Biochemist: We have a nanobody designed against a retroviral aspartyl protease from a Chloroflexota bacterium.

The target is: MGTFNVTVEVAAGPDGPFEAMEALVDTGATFSLVPASILRRLGIEPTHRRRFMIADGSSVERDAGWGMFRIDGLESPSLVIFGDEGAWPLLGAFTLEAFGLGVDPVQQELIPVDGYLVGIRMDNGS

The starting nanobody is: DVQLVESGGGLVQPGGSLRLSCAASGFTFSTSIMGWFRQAPGKEREFIGSIFWDGKSTFYAVSEKGRFTISRDNSKNTLYLQMNSLRPEDTAVYYCAALRKGNYDTYDYWGQGTLVTVSS

Modelled complex:
Amino acid sequence: MGTFNVTVEVAAGPDGPFEAMEALVDTGATFSLVPASILRRLGIEPTHRRRFMIADGSSVERDAGWGMFRIDGLESPSLVIFGDEGAWPLLGAFTLEAFGLGVDPVQQELIPVDGYLVGIRMDNGS
Amino acid sequence: DVQLVESGGGLVQPGGSLRLSCAASGFTFSTSIMGWFRQAPGKEREFIGSIFWDGKSTFYAVSEKGRFTISRDNSKNTLYLQMNSLRPEDTAVYYCAALRKGNYDTYDYWGQGTLVTVSS
Repeated sequence: MGTFNVTVEVAAGPDGPFEAMEALVDTGATFSLVPASILRRLGIEPTHRRRFMIADGSSVERDAGWGMFRIDGLESPSLVIFGDEGAWPLLGAFTLEAFGLGVDPVQQELIPVDGYLVGIRMDNGS
Repeated sequence: DVQLVESGGGLVQPGGSLRLSCAASGFTFSTSIMGWFRQAPGKEREFIGSIFWDGKSTFYAVSEKGRFTISRDNSKNTLYLQMNSLRPEDTAVYYCAALRKGNYDTYDYWGQGTLVTVSS
């Protein structure tokens, strides 16, 4: 459920140039998404395609590539989906995990979280 | 039933200004991302810009930077487009649209459009 925007910056690589944008934080989305025109302007090329389910239960395929993301001064590469013209940028679970970030739903902000170093199997995720 | 109804189009001289309105009903406007598009005769539909539901975050197509301003009034379920310094190239049918909840990549709700003609 996406409920707030954060400022993110995206570049083709660590040397930039970075472009800032408002992205909707949505932990229900697997991957981050940016309009294709922005990604192409940054020099990010698609490397493969990914399939997604959308709200009405149908599916869609989109181009996917790799971008350098910057959030609050921290940088990490992340998979990014090429969105249609006019799409609102999304910050998805894949990118949040790469930054070690979670969501505080009460304060509507990103917060640091620890990851697992080894494969710890959680017995029940519900 | 979802309805988006644009108004405020008309004939305007080059250099002039025009404010378009889009009245929305049949969905939760205050939690929807809204956008403006236009289509000139014989051309493909062109994205102008969009606005987040908080009324503060906006995203504009590069070509429209500085001349157009998108705003919204959630208490009136109304989206606005302020167009300044109009040029003949801005002549088009202008549409408002809403992004479908859960798929912020695809605009599924569209108005019928309002014609703007920029001519001396």

How does it sit, numbering each chain sequentially?

Structural biologist: Its Ile33, Ser50, Phe52 and Ser57 gather around target Trp88, while its Phe52, Trp53 and Tyr104 cover target Leu24. In CDR3, Asp105 forms a salt bridge with target Arg62, and Tyr107 hydrogen-bonds to the backbone of target Gly86. All structures and binding effects here are a model's predictions, plausible but unmeasured.

Biochemist: Call the best design so far the reference. We begin with binder mutations F59Y and K101Q. Phe59 in CDR2 rests on target Pro35 and Ile38; Lys101 in CDR3 has no regular partner. Could these weaken the interaction?

Structural biologist: Unlikely; they are predicted to strengthen it, so this becomes the reference. Tyr59 keeps the same neighbours and Gln101 stays free, so the contacts don't explain the gain.

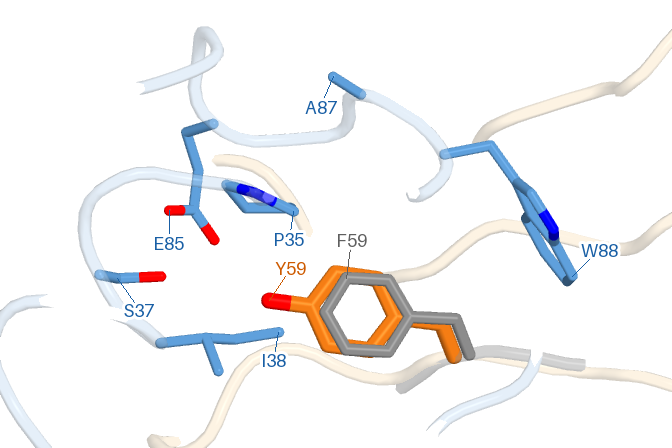
F59Y near target Pro35 and Ile38, with the old side chain gray, the new one orange and target residues blue. These views use one predicted model apiece and draw its polar contacts as dashes; only those that persist from model to model count as bonds in the text.

Biochemist: Round two reverses that with Y59F and adds L99M in CDR3, where Leu99 grazes target Gly86 and Trp88. Tyr59 lies against target Pro35 and Ile38. Does the pair bring stronger binding?

Structural biologist: No, predicted binding weakens, and the reference stands. Phe59 adds target Trp88 and Met99 reaches target Ala87, so extra contact alone guarantees nothing. Either mutation could be responsible.

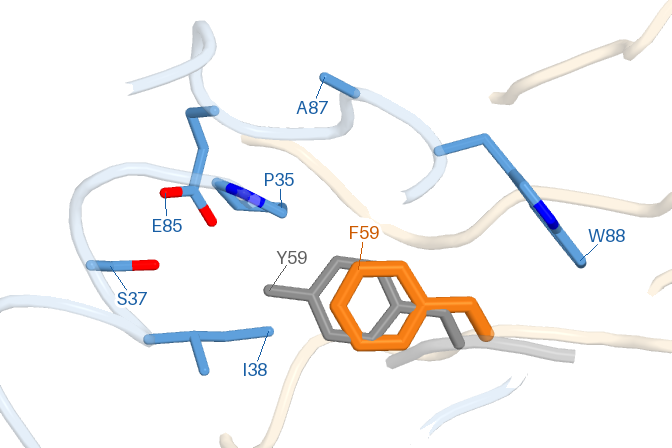
Y59F beside target Pro35, Ile38 and Trp88.

Biochemist: Next come L99F and Y104F, both in CDR3. Leu99 still skims target Gly86 and Trp88, and Tyr104 has no lasting contact in this reference. Do they hurt binding?

Structural biologist: Yes, they hurt in the model, and both are dropped. Phe99 meets target Ala87, and Phe104 meets target Leu24 and Leu90. Perhaps 99 tolerates bulk poorly, or the hydroxyl at 104 matters.

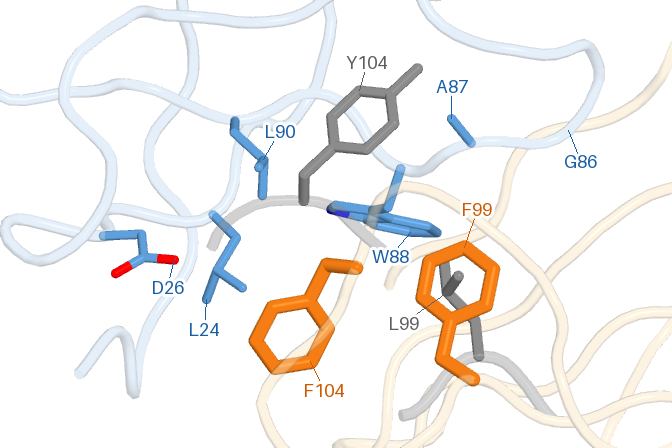
Y104F and L99F near target Leu24, Ala87 and Leu90, with the old binder laid onto the new pose.

Biochemist: Tell me whether S57D and Y107E affect binding. Ser57 in CDR2 touches target Trp88, and Tyr107 hydrogen-bonds to target Gly86.

Structural biologist: They seem to: predicted binding weakens, so neither stays. The nanobody shifts, and Glu107 loses the Gly86 bond. Asp57 hydrogen-bonds to target Asn5 but sits beside target Glu22. Repulsion between those acids and the lost anchor may both contribute.

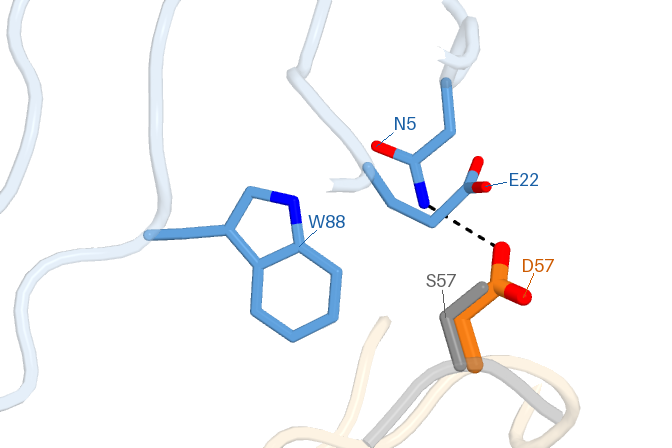
S57D among target Asn5, Glu22 and Trp88.

Biochemist: Explain briefly how F52N with G102Y changes binding. Binder Phe52 in CDR2 lies across target Asn5, Leu24 and Trp88; Gly102 in CDR3 has no settled contact.

Structural biologist: It sharply erodes predicted binding, and the pair is discarded. Asn52 retains only Trp88, while Tyr102 finds target Met1 and Ala55. A small polar amide probably cannot replace a ring spanning hydrophobic side chains, though losing glycine's flexibility could also cost.

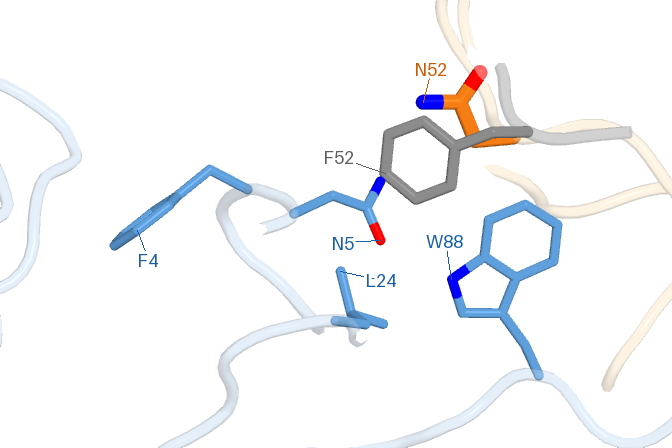
F52N facing target Phe4, Asn5, Leu24 and Trp88.

Biochemist: Round six makes R100S and D105W in CDR3. Neither old residue holds a consistent contact in this reference. Does stronger binding result?

Structural biologist: Yes, stronger binding is predicted, and both carry forward. Trp105 settles onto target Leu33, Ile54 and Val60, a hydrophobic patch suited to a broad indole ring. That is the likelier cause, although Ser100, which has no partner, could help indirectly.

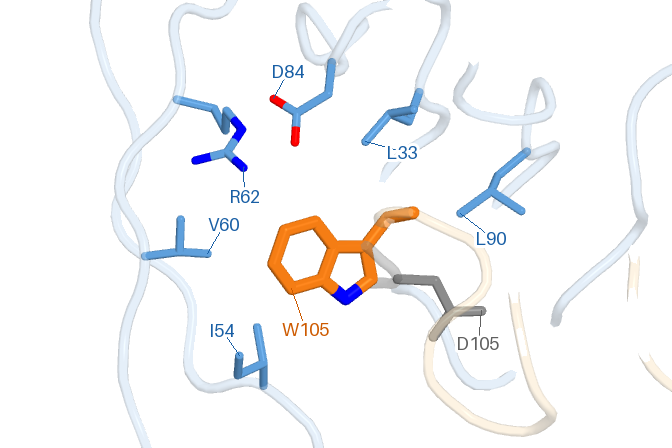
D105W near target Leu33, Ile54, Val60 and Arg62.

Biochemist: Now Y59A with L99M. Tyr59 currently touches target Ile38, and Leu99 brushes target Gly86 and Trp88. Does this hurt?

Structural biologist: No, it helps in the prediction and becomes the reference. Ala59 hardly reaches target Trp88, but Met99 lies against target Ala87 and Trp88. Flexible methionine may fit here, yet L99M was also in round two's losing pair, so any benefit may depend on its surroundings.

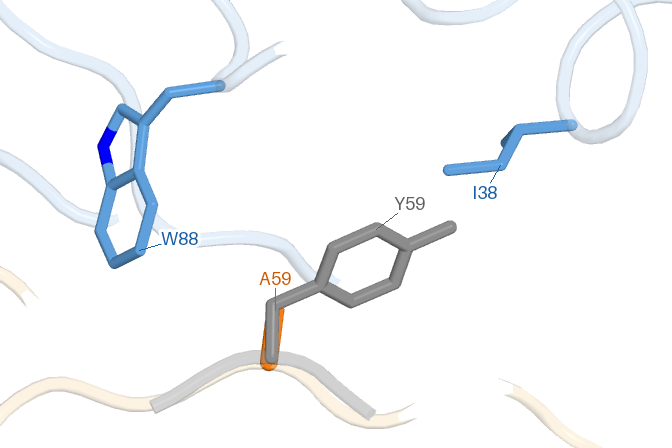
Y59A with target Ile38 and Trp88.

Biochemist: Tell me whether G55T and A59Y, both in CDR2, affect binding. Gly55 has no stable partner, and Ala59 has only that glancing contact with target Trp88.

Structural biologist: They don't appear to; predicted binding is about the same, so the reference stays. Thr55 remains unengaged and Tyr59 regains target Ile38, which suggests that contact is worth little here.

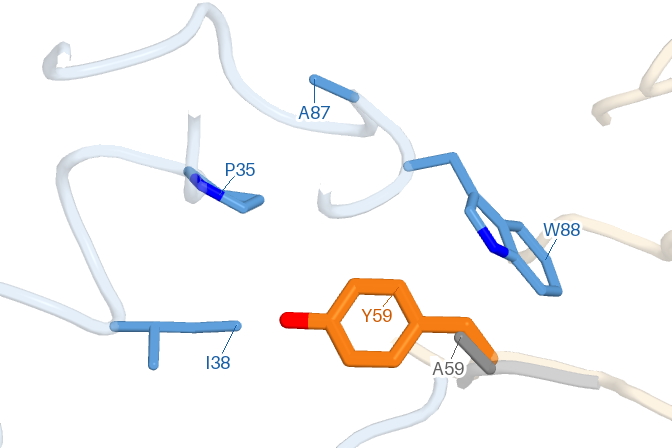
A59Y beside target Pro35, Ile38 and Trp88.

Biochemist: How do T58Y and Y104H change binding? Thr58 in CDR2 grazes target Trp88, and Tyr104 now leans on target Leu24.

Structural biologist: They erode it severely in the model, and neither is kept. Tyr58 still only grazes, His104 still meets Leu24, and binder Thr106 gains a hydrogen bond to target Asp84. The contacts don't account for the loss, though smaller, more polar histidine may cover leucine less well.

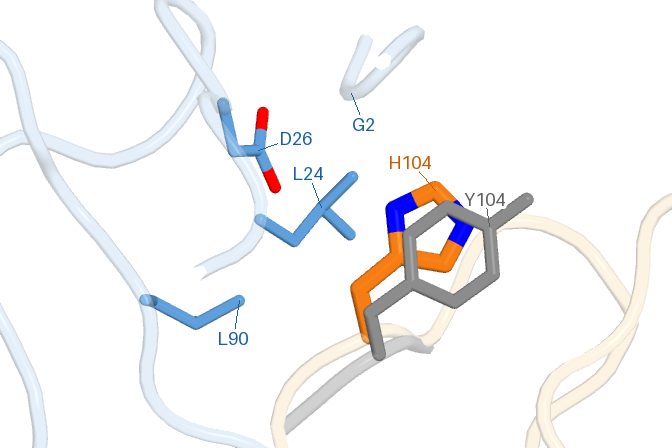
Y104H near target Gly2, Leu24, Asp26 and Leu90.

Biochemist: Could A59V with T106Q weaken the interaction? Ala59 just reaches target Trp88, and Thr106 in CDR3 skims target Asp84.

Structural biologist: Yes, it is expected to, so the reference holds. Val59 sits more fully against Trp88, while Gln106 loses touch with Asp84. These small changes offer no clear explanation.

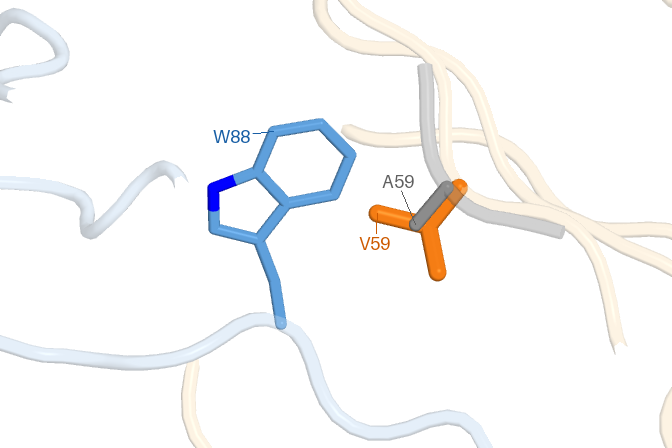
A59V next to target Trp88.

Biochemist: Round eleven pairs A59F with N103D. Ala59 is still at the edge of target Trp88, and Asn103 in CDR3 brushes target Ala55. Is binding stronger than the reference's?

Structural biologist: No, predicted binding weakens greatly, and both are rejected. Phe59 contacts target Ile38 and Trp88, and Asp103 makes only faint contacts, including target Met53 and Leu90. The nanobody repositions: its Tyr104 leaves target Leu24, and its Trp105 leaves target Ile54 and Val60. Their new partners apparently don't compensate.

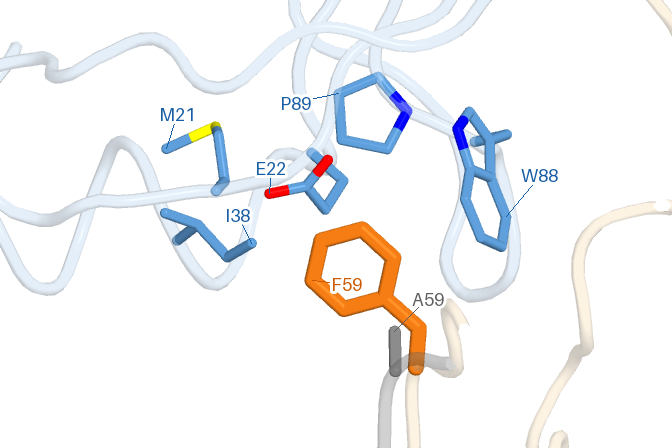
A59F among target Glu22, Ile38, Trp88 and Pro89.

Biochemist: Do I51Y and W53I in CDR2 hurt binding? Ile51 scarcely meets target Trp88, while Trp53 covers target Thr3 and Leu24.

Structural biologist: Yes, badly, by prediction, so they are dropped. The model cannot place this variant reliably, so its contacts are unknown. Removing the broad ring may uncover Leu24, or the larger Tyr51 may distort CDR2.

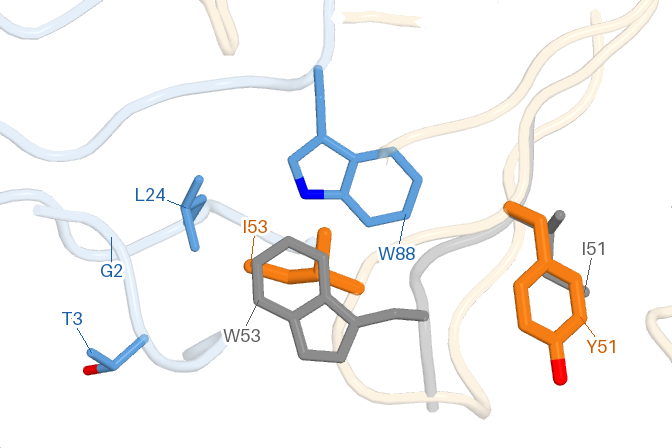
W53I and I51Y near target Thr3, Leu24 and Trp88, with the variant laid onto the earlier design's pose.

Biochemist: Tell me whether F52L and N103S matter. Binder Phe52 now spans target Phe4, Asn5, Leu24 and Trp88; Asn103 lightly touches target Ala55.

Structural biologist: They seem to: computed binding weakens, and the reference is unchanged. Ser103 is unengaged, Leu52 keeps only Trp88, and binder Ile33, Ser50 and Met99 all lose that tryptophan. As with asparagine, the shrunken footprint suggests that 52 needs a ring's reach, beyond mere hydrophobicity.

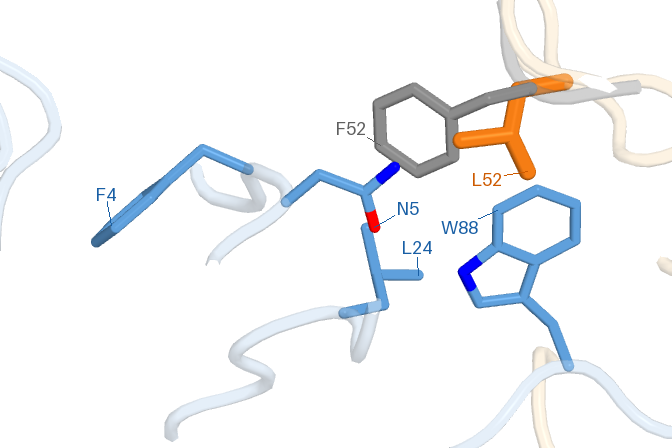
F52L facing target Phe4, Asn5, Leu24 and Trp88.

Biochemist: Explain how A59Y with M99A changes binding. Ala59 grazes target Trp88, and Met99 rests on target Ala87 and Trp88.

Structural biologist: It boosts predicted binding, giving a new reference. Ala99 gives up those contacts, but Tyr59 now lies on target Trp88 and Pro89 and hydrogen-bonds to the backbone of target Glu22. Round eight's A59Y variant kept Met99 and gained nothing, so shrinking 99 may let tyrosine find this seat.

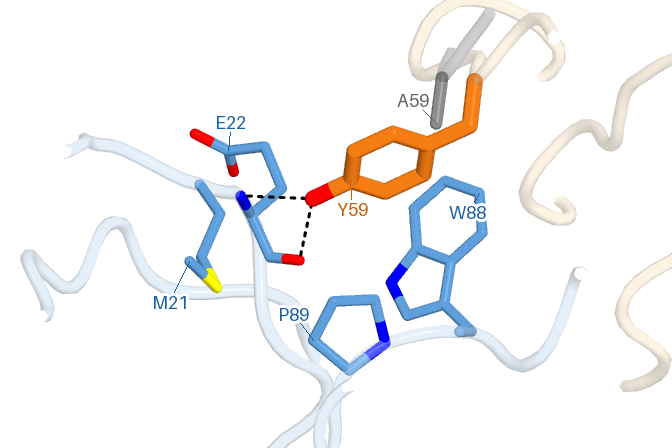
A59Y with target Met21, Glu22, Trp88 and Pro89.

Biochemist: Could Y59F with D105's return, W105D, weaken the interaction? Tyr59 has those same contacts, and Trp105 covers the target's Phe52, Ile54 and Val60.

Structural biologist: Yes, it is predicted to weaken it greatly, and neither mutation stays. Lacking the hydroxyl, Phe59 loses the Glu22 bond and returns to target Pro35 and Ile38, keeping Trp88. Asp105 only skims target Leu33, Arg62, Ala87 and Leu90. Both the lost bond and the uncovered hydrophobic patch could contribute.

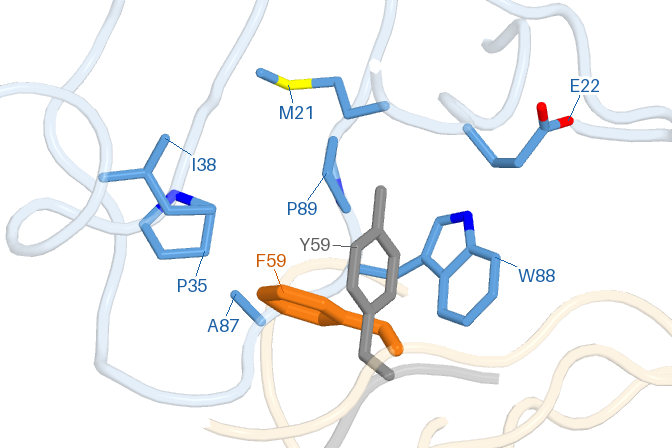
Y59F among target Glu22, Pro35, Ile38 and Trp88.

Biochemist: Which design comes out best overall?

Structural biologist: Round fourteen's, which carries F59Y, L99A, R100S, K101Q and D105W. Its predicted binding is far better than the starting design's, and its interface is modelled confidently.

Its sequence is: DVQLVESGGGLVQPGGSLRLSCAASGFTFSTSIMGWFRQAPGKEREFIGSIFWDGKSTYYAVSEKGRFTISRDNSKNTLYLQMNSLRPEDTAVYYCAAASQGNYWTYDYWGQGTLVTVSS

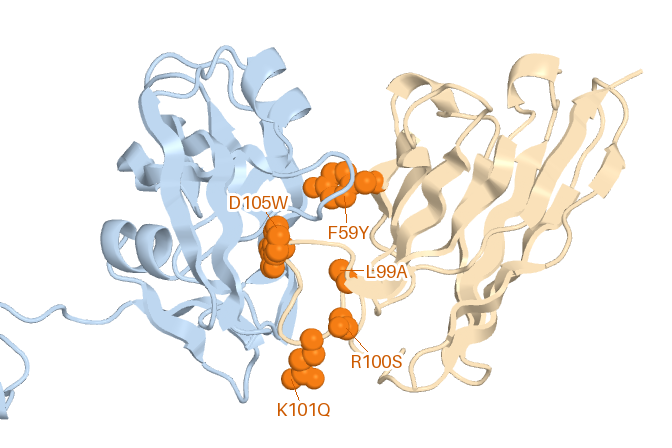
The final complex, with the target pale blue, the binder pale orange and side chains that differ from the start as orange spheres.

Biochemist: What does this target want from a binder?

Structural biologist: The predictions favor aromatic side chains over its hydrophobic surfaces. Binder Phe52 bridges target Leu24 and Trp88, Trp53 and Tyr104 add cover on Leu24, and Ile33, Ser50 and Ser57 surround Trp88. Binder Trp105 occupies the patch around target Ile54 and Val60. Tyrosines at binder positions 59 and 107 combine packing with hydrogen bonds to the target backbone at Glu22 and Gly86, the former appearing alongside a small alanine at 99.

They disfavor variants that give up the binder's rings at 52, 53, 105 or 107, replace Tyr104, put phenylalanine at 59, or place an acid at 57 beside target Glu22. Because the mutations came in pairs, each of these preferences remains an inference.